Side-chain recognition between a nanobody and a HEPN domain

The target is a HEPN domain-containing protein, or one domain of it, with the sequence: MKESEDAFAHGHLGNSVNRSYYAMFTAARALLALKEKDSSKHSGVIALFNQYIVKVGLLPREFSKFLRDAKRLRENSDYGDFVEITKEDAQVQLEDAKKFVEEAGKTLQKMIENPQ

The binder is a 124-residue nanobody with the starting sequence: EVQLLESGGGEVQPGGSLRLSCAASGFTISDYVTSWYRQAPGKQREWVSIIITDEFSGNAESVKGRFTISRDNAKNTLYLQMSSLRAEDTAVYYCARLGPVGPGSRRDLARVYWGQGTLVTVKP

The predicted pose of the binder on its target:
Amino acid sequence: MKESEDAFAHGHLGNSVNRSYYAMFTAARALLALKEKDSSKHSGVIALFNQYIVKVGLLPREFSKFLRDAKRLRENSDYGDFVEITKEDAQVQLEDAKKFVEEAGKTLQKMIENPQ
Amino acid sequence: EVQLLESGGGEVQPGGSLRLSCAASGFTISDYVTSWYRQAPGKQREWVSIIITDEFSGNAESVKGRFTISRDNAKNTLYLQMSSLRAEDTAVYYCARLGPVGPGSRRDLARVYWGQGTLVTVKP
Repeated sequence: MKESEDAFAHGHLGNSVNRSYYAMFTAARALLALKEKDSSKHSGVIALFNQYIVKVGLLPREFSKFLRDAKRLRENSDYGDFVEITKEDAQVQLEDAKKFVEEAGKTLQKMIENPQ
Repeated sequence: EVQLLESGGGEVQPGGSLRLSCAASGFTISDYVTSWYRQAPGKQREWVSIIITDEFSGNAESVKGRFTISRDNAKNTLYLQMSSLRAEDTAVYYCARLGPVGPGSRRDLARVYWGQGTLVTVKP
């Protein structure tokens, strides 16, 4: 969060978006590891997250959207035109990432209490 | 062999501070998501704080504003700085290694490694 917040504060919006996505993606992988699930592809991790975390009620549906939107915006940042990433877009991603990380911590507790 | 060794627990007065340390061996701490949990007598283990990357961490609501997770990658050590301690913070505190950081990282899936715990007692 600090480096993403620093990049946002200094107007480095592509970097901020990339870091926010990475945090959410990494949190999703940590949750999936407890389900013995992983994928070598980002899209595979997102599909597994939806299937094994969101659809079973461990996290609300909005977290699938957070991750999908973040991936799309990161792809624009990495392969596309930085001028399409607004400050407002980057702020939303930063807020989503903060919420995601905190909810991932709570969800890890639930999963430890009810292991598969 | 993966090991996590907690230290820094002890007795403290209400309002006091402690810093817990978790020395990691057998793996590079920055390659994994790491976390602190606690267990009070007669209660279930409770999540306290998590570090996803050095840039992203989170705290349980009950400790927000009072506890800070951090790590020193050169020392391969996870920390929990605790302040404004209360009686309800009395528990055995455990550090944990969770899943790997980054896409395409490694095959340690589904193993949570726990330390042995360090006792924190906040006097009534």

The site is mostly helical. It includes the target stretch from Arg19 to Leu34, the loop that follows, and a second stretch from Leu94 to Glu113. The nanobody's CDR2 loop lies across target Ala23 and Val101, its CDR1 meets Ala30, its CDR3 extends from Tyr22 to Asp38, and its framework covers the region from Glu102 to Glu113. Both chains are numbered sequentially, without an antibody numbering scheme.

Structures and outcomes are computed rather than measured, with each substitution judged by how a prediction model scores the interface. Every mutant is made from, and compared with, the best design so far, called the parent sequence.

The substitution G58I puts a branched side chain on a CDR2 glycine that only grazes target Val101 and Glu102. Predicted affinity falls sharply, and the mutant cannot be placed on the target with confidence. Glycine may allow a close approach to the helix, or a backbone shape, that isoleucine cannot match.

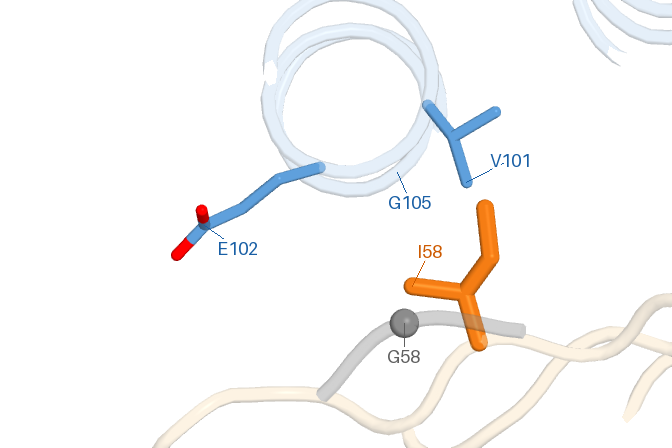
G58I beside target Val101, Glu102 and Gly105, with the old residue in gray, the new one in orange and the target's residues in blue. Only one of the repeated predictions is pictured each time, with dashes for its possible hydrogen bonds; a bond that most other predictions lack is treated as absent in the text.

In CDR3, S105N enlarges a serine that brushes target Arg29 and Asp38. The score is essentially unchanged, and serine is retained. Asparagine makes no consistent contact with the target, which suggests a peripheral position where either small polar residue can face solvent.

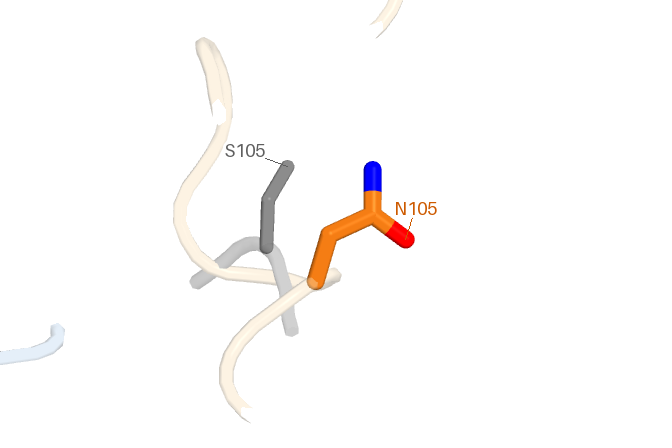
S105N, with the old binder laid onto the new pose and no target residue near enough to be drawn.

Binder Thr53, in CDR2, rests against target Tyr22, and T53S removes its methyl group. Predicted affinity holds about level, so the parent sequence stands. Serine has no lasting contact, and binder Tyr37, Ile52 and Leu109 lose their packing against target Ile112, Ala23 and Asp38, respectively. These particular contacts appear to contribute little.

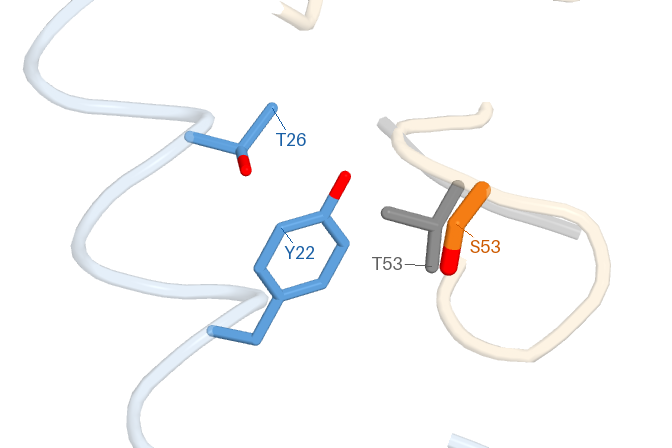
T53S with target Tyr22 and Thr26.

L109A shortens a CDR3 leucine that lies against target Ala33 and Asp38. This mutant is inferior by the score. Alanine only just reaches Ala33, and binder Val33 loses its packing on target Ala30. A new hydrogen bond from binder Ser105 to target Asp38 apparently does not make up for the lost nonpolar contact.

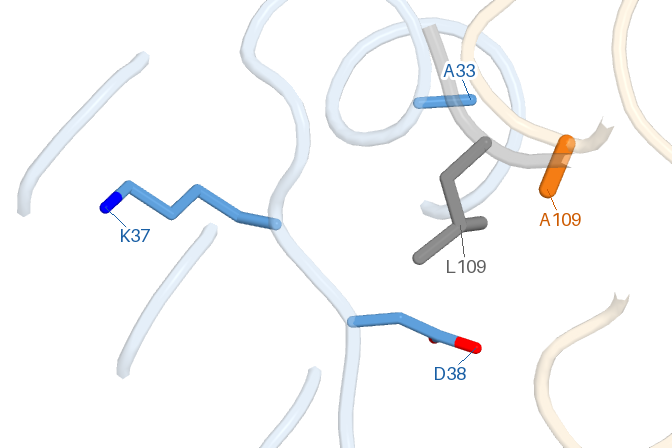
L109A with target Ala33, Lys37 and Asp38.

S57T adds a methyl group to a CDR2 serine in marginal contact with target Val101. Predicted affinity rises, and the mutant becomes the parent sequence. Threonine touches Val101 just as lightly, so the contacts do not explain the gain. One possibility is that branching at the beta carbon, which favors an extended backbone, steadies this part of CDR2.

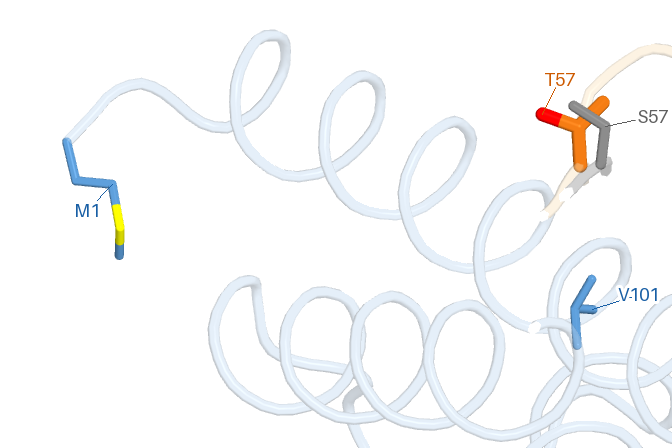
S57T with target Met1 and Val101.

In the new parent sequence, binder Leu109 sits against target Ala33 and Glu36. L109Y exchanges it for an aromatic residue, and predicted affinity falls. Despite its greater surface, tyrosine finds no stable contact. Its flat, rigid ring probably fits the end of the target helix less well than leucine's branched aliphatic tip.

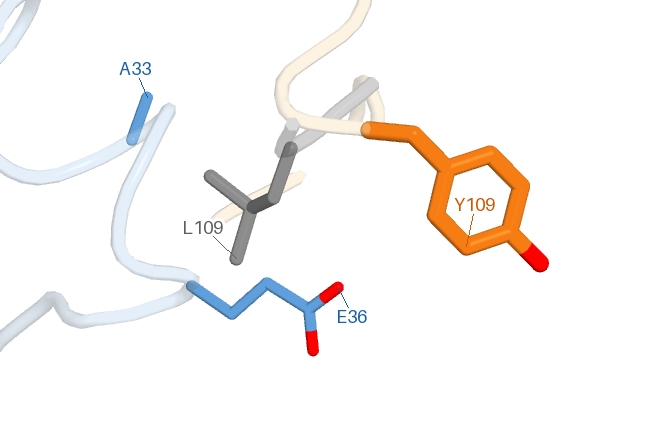
L109Y with target Ala33 and Glu36.

G58M introduces a flexible, unbranched side chain where binder Gly58 skims target Val101. The mutant is far inferior by the score and has no reliable binding orientation. Since methionine fares as isoleucine did, branching alone is unlikely to be the difficulty.

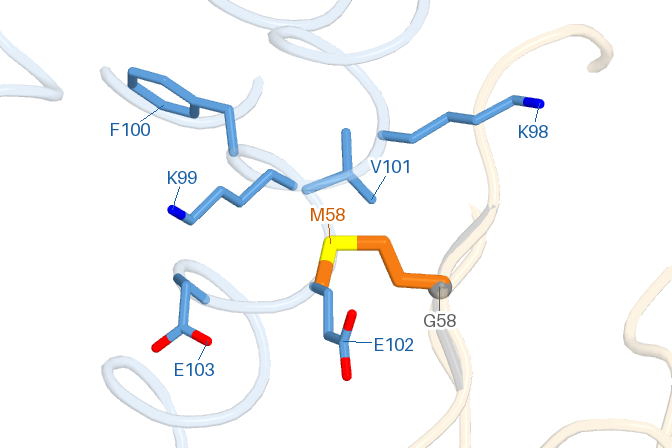
G58M laid onto the earlier design's pose, with target residues Lys98 through Glu103.

G58N replaces the same glycine, at the edge of target Val101, with a smaller, polar residue. Predicted affinity falls steeply, and again no dependable complex emerges. Asparagine can often adopt backbone angles typical of glycine, so lack of room is the simplest explanation for all three mutants, although a conformational role remains possible.

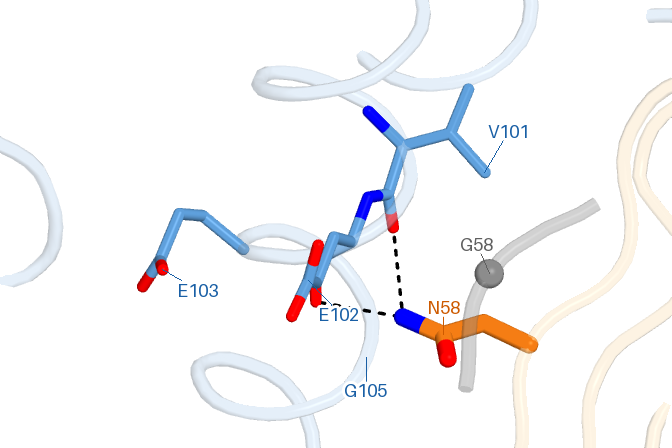
G58N with target Val101, Glu102, Glu103 and Gly105.

Ile50 of the binder's CDR2 lies over target Gly105, and I50S makes it small and polar. By the score, the result is greatly inferior. The mutant's position on the target is uncertain, so no new contacts can be assigned. A glycine leaves a shallow hollow on a helix surface, which isoleucine probably fills and serine cannot.

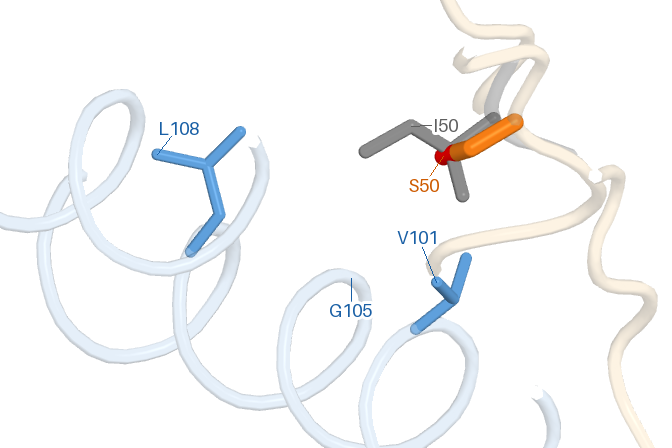
I50S with target Val101, Gly105 and Leu108.

F56L removes a CDR2 aromatic ring that nestles among target Arg19, Ser20, Ala23, Leu94, Ala97 and Val101. A large fall in predicted affinity follows, with no trustworthy placement of the binder. Leucine is also hydrophobic, so the pocket seems to call for the reach and flat shape of phenylalanine, which spans the two helical stretches.

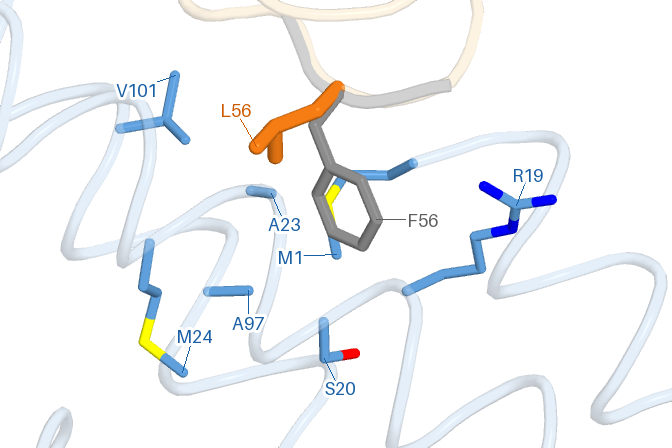
F56L among target residues including Arg19, Ser20, Ala23, Ala97 and Val101.

T53N places an amide where binder Thr53 leans on target Tyr22. The mutant ranks as inferior to the parent sequence. Asparagine makes only glancing contact with target Arg19 and Ala23, and binder Val33 no longer packs against target Ala30. Serine gave up the Tyr22 contact without penalty, so the cost here more likely comes from accommodating the larger amide.

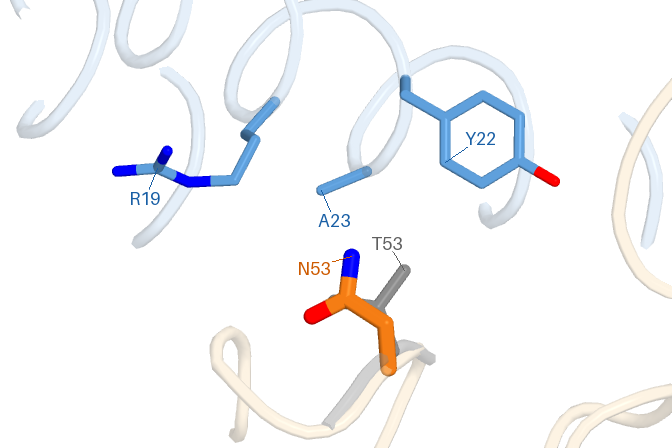
T53N with target Arg19, Tyr22 and Ala23.

I50V takes a single carbon from the binder isoleucine that covers target Gly105. Predicted affinity falls a long way. Valine remains near target Val101, Gly105 and Leu108 but sits firmly against none of them. Together with I50S, this suggests that nonpolar character is insufficient unless the side chain also reaches the helix surface.

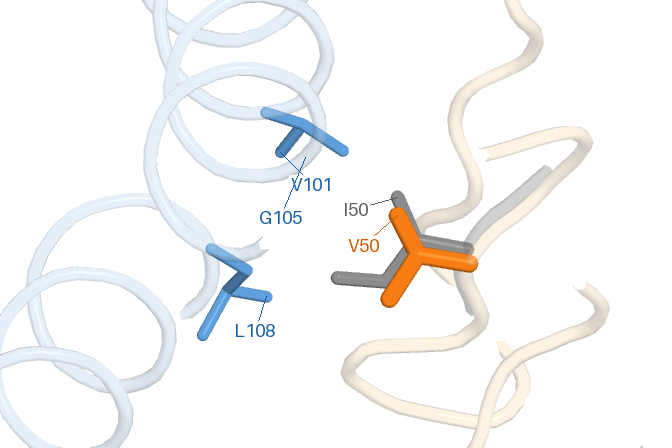
I50V with target Val101, Gly105 and Leu108.

At the base of CDR3, Leu98 lightly touches target Leu108 and Ile112. L98I moves its branch point without changing its size. The mutant is superior by the score and is carried forward as the parent sequence. Isoleucine now packs against Leu108, so a closer match of shape between the nonpolar surfaces is the likely cause.

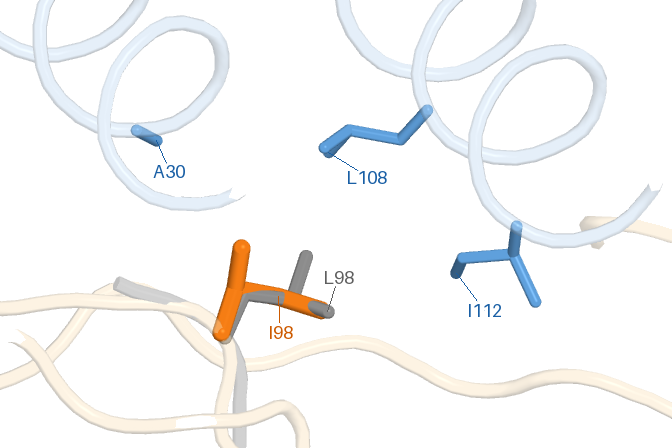
L98I with target Ala30, Leu108 and Ile112.

P103Q replaces a CDR3 proline in slight contact with target Arg29. Here predicted affinity falls. Glutamine only brushes target Arg29, Ser39 and Ser40. Binder Ile98 and Val101 gain packing on target Ala30 and Tyr22, respectively, while binder Leu109 loses it on target Glu36. These scattered changes suggest that the proline ring helps set the shape of the loop.

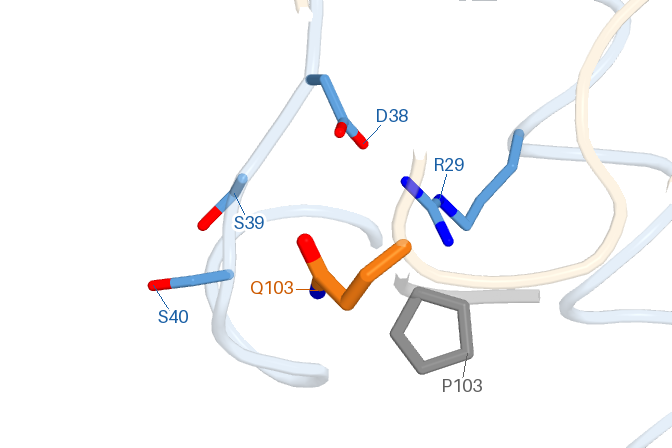
P103Q with target Arg29, Asp38, Ser39 and Ser40.

The neighboring binder residue, Gly102, forms a backbone hydrogen bond with target Arg29. With G102L, predicted affinity rises, and the substitution joins the parent sequence. The hydrogen bond persists, the backbone of binder Pro100 now also bonds to Arg29, and binder Pro103 settles against target Ser40. The leucine side chain gains no packing on the target, so it may act by restricting the loop to a shape that presents its carbonyl groups to the arginine.

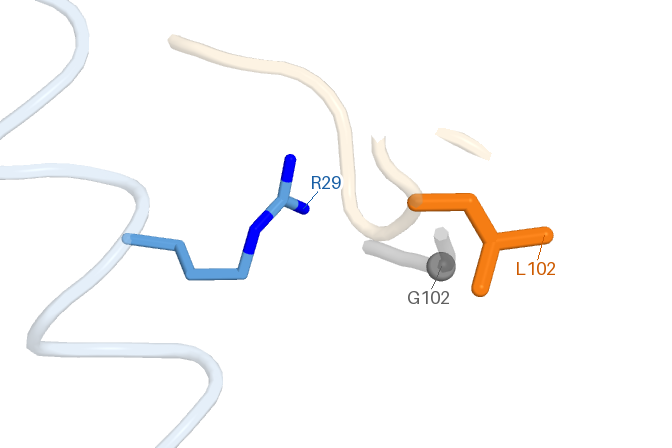
G102L with target Arg29.

E55D shortens the CDR2 glutamate that forms a salt bridge with target Arg19. The mutant is neither clearly superior nor inferior by the score, and glutamate stays. Aspartate makes the same salt bridge, presumably because the long arginine side chain can adjust to either acid.

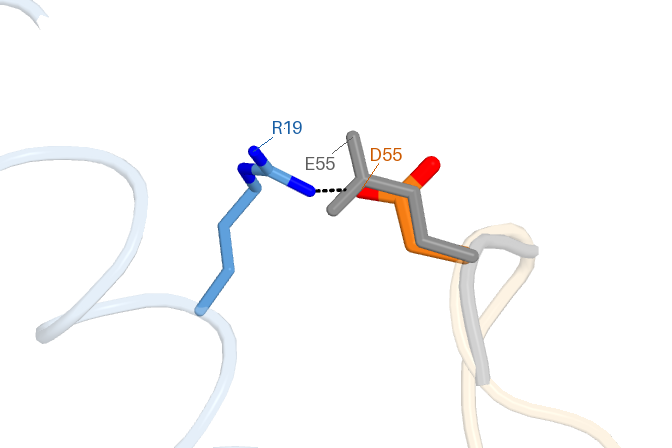
E55D with target Arg19.

L109N puts a polar residue of roughly similar shape in place of the binder leucine that contacts target Ala33 and Glu36. The result is a fall in predicted affinity. Asparagine scarcely meets Ala33, and other CDR3 contacts disappear: the Pro100 hydrogen bond to target Arg29, the Pro103 packing on target Ser40, and a backbone hydrogen bond between binder Ala110 and target Ala33. Taken with the alanine and tyrosine mutants, this implies that leucine anchors the loop through both its fit and its nonpolar surface.

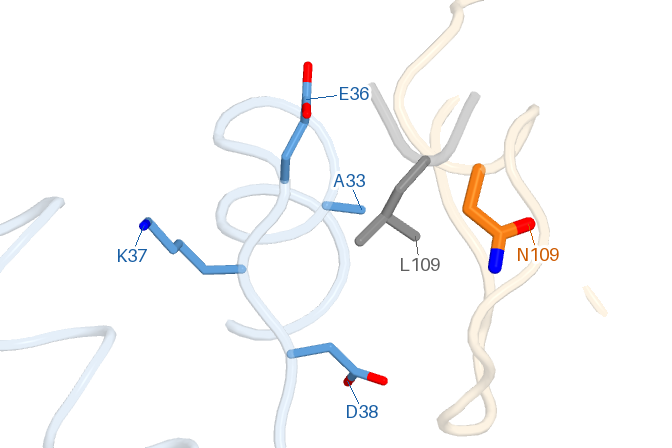
L109N with target Ala33, Glu36, Lys37 and Asp38.

In CDR1, V33L lengthens a valine seated on target Ala30. The score ranks this mutant as far inferior. Leucine packs against both Thr26 and Ala30 of the target, and binder Phe56 gains contact with target Val101, so the contacts offer no clear explanation. The extra bulk may strain the fit of the surrounding loops.

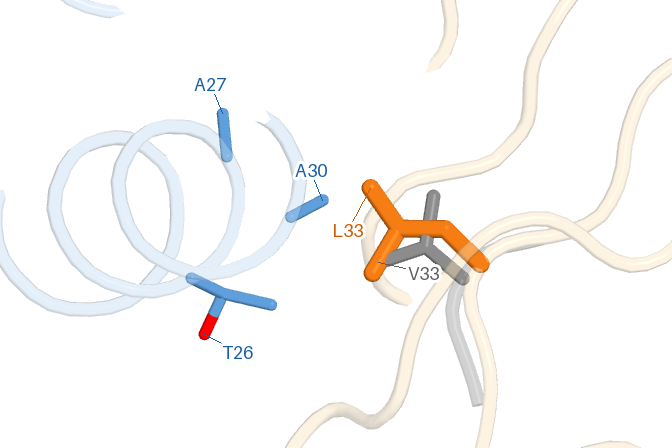
V33L with target Thr26, Ala27 and Ala30.

T57V exchanges a hydroxyl for a methyl group on the CDR2 threonine that borders target Val101. Predicted affinity hardly moves, and threonine is kept. Valine makes the same faint contact. Its equivalence to threonine, which was superior to serine, fits the idea that beta branching matters more here than the hydroxyl does.

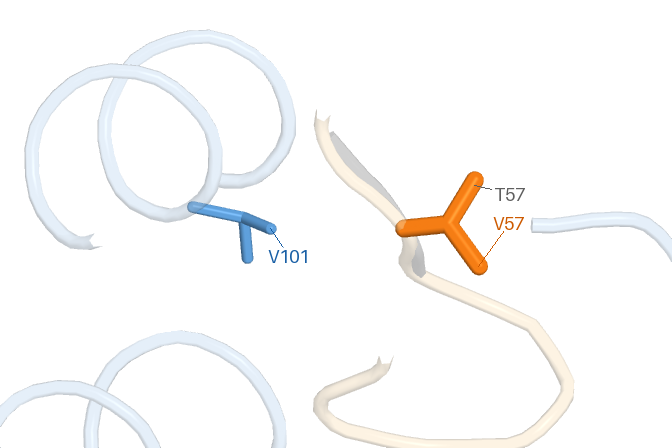
T57V with target Val101.

The best design of the series carries S57T, L98I and G102L. It is far superior to the start by the score, and its interface is predicted with confidence. Its sequence is: EVQLLESGGGEVQPGGSLRLSCAASGFTISDYVTSWYRQAPGKQREWVSIIITDEFTGNAESVKGRFTISRDNAKNTLYLQMSSLRAEDTAVYYCARIGPVLPGSRRDLARVYWGQGTLVTVKP

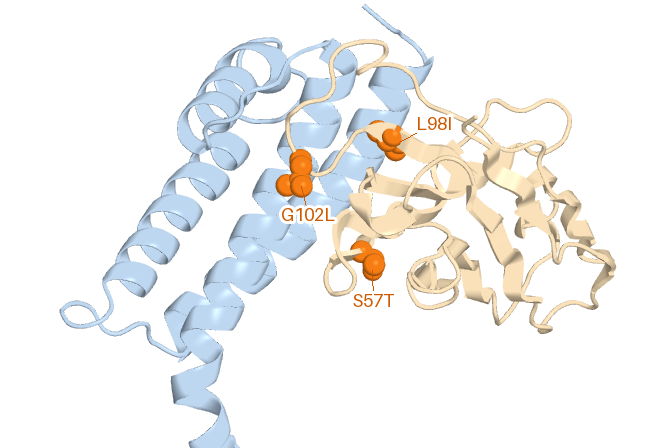
The final complex, with the target in pale blue, the binder in pale orange and the side chains that differ from the start as orange spheres.

Against this target, the predictions favor a close nonpolar fit over the small residues of the helices. On the binder, that means the ring of Phe56 beside target Ala23 and Ala97, the full length of Ile50 over target Gly105, a compact Val33 on target Ala30, and Gly58 next to target Val101. Replacing Phe56 or Ile50 with something smaller, or Val33 or Gly58 with something larger, brings the greatest predicted losses. Binder framework residues Trp47, Lys64 and Trp114 also contact the target, though no mutant tests them.

In CDR3, the predictions favor Ile98 against target Leu108, Leu102 and Pro103 in a loop whose backbone engages target Arg29, and Leu109 against target Ala33 and Glu36. There is more freedom in CDR2, where position 53 accepts threonine or serine, position 55 either acid, and position 57 threonine or valine. Asparagine at 53, glutamine at 103, and small, aromatic or polar replacements at 109 are best avoided. Across the site, predicted affinity appears to depend more on the exact shape of each side chain than on added bulk.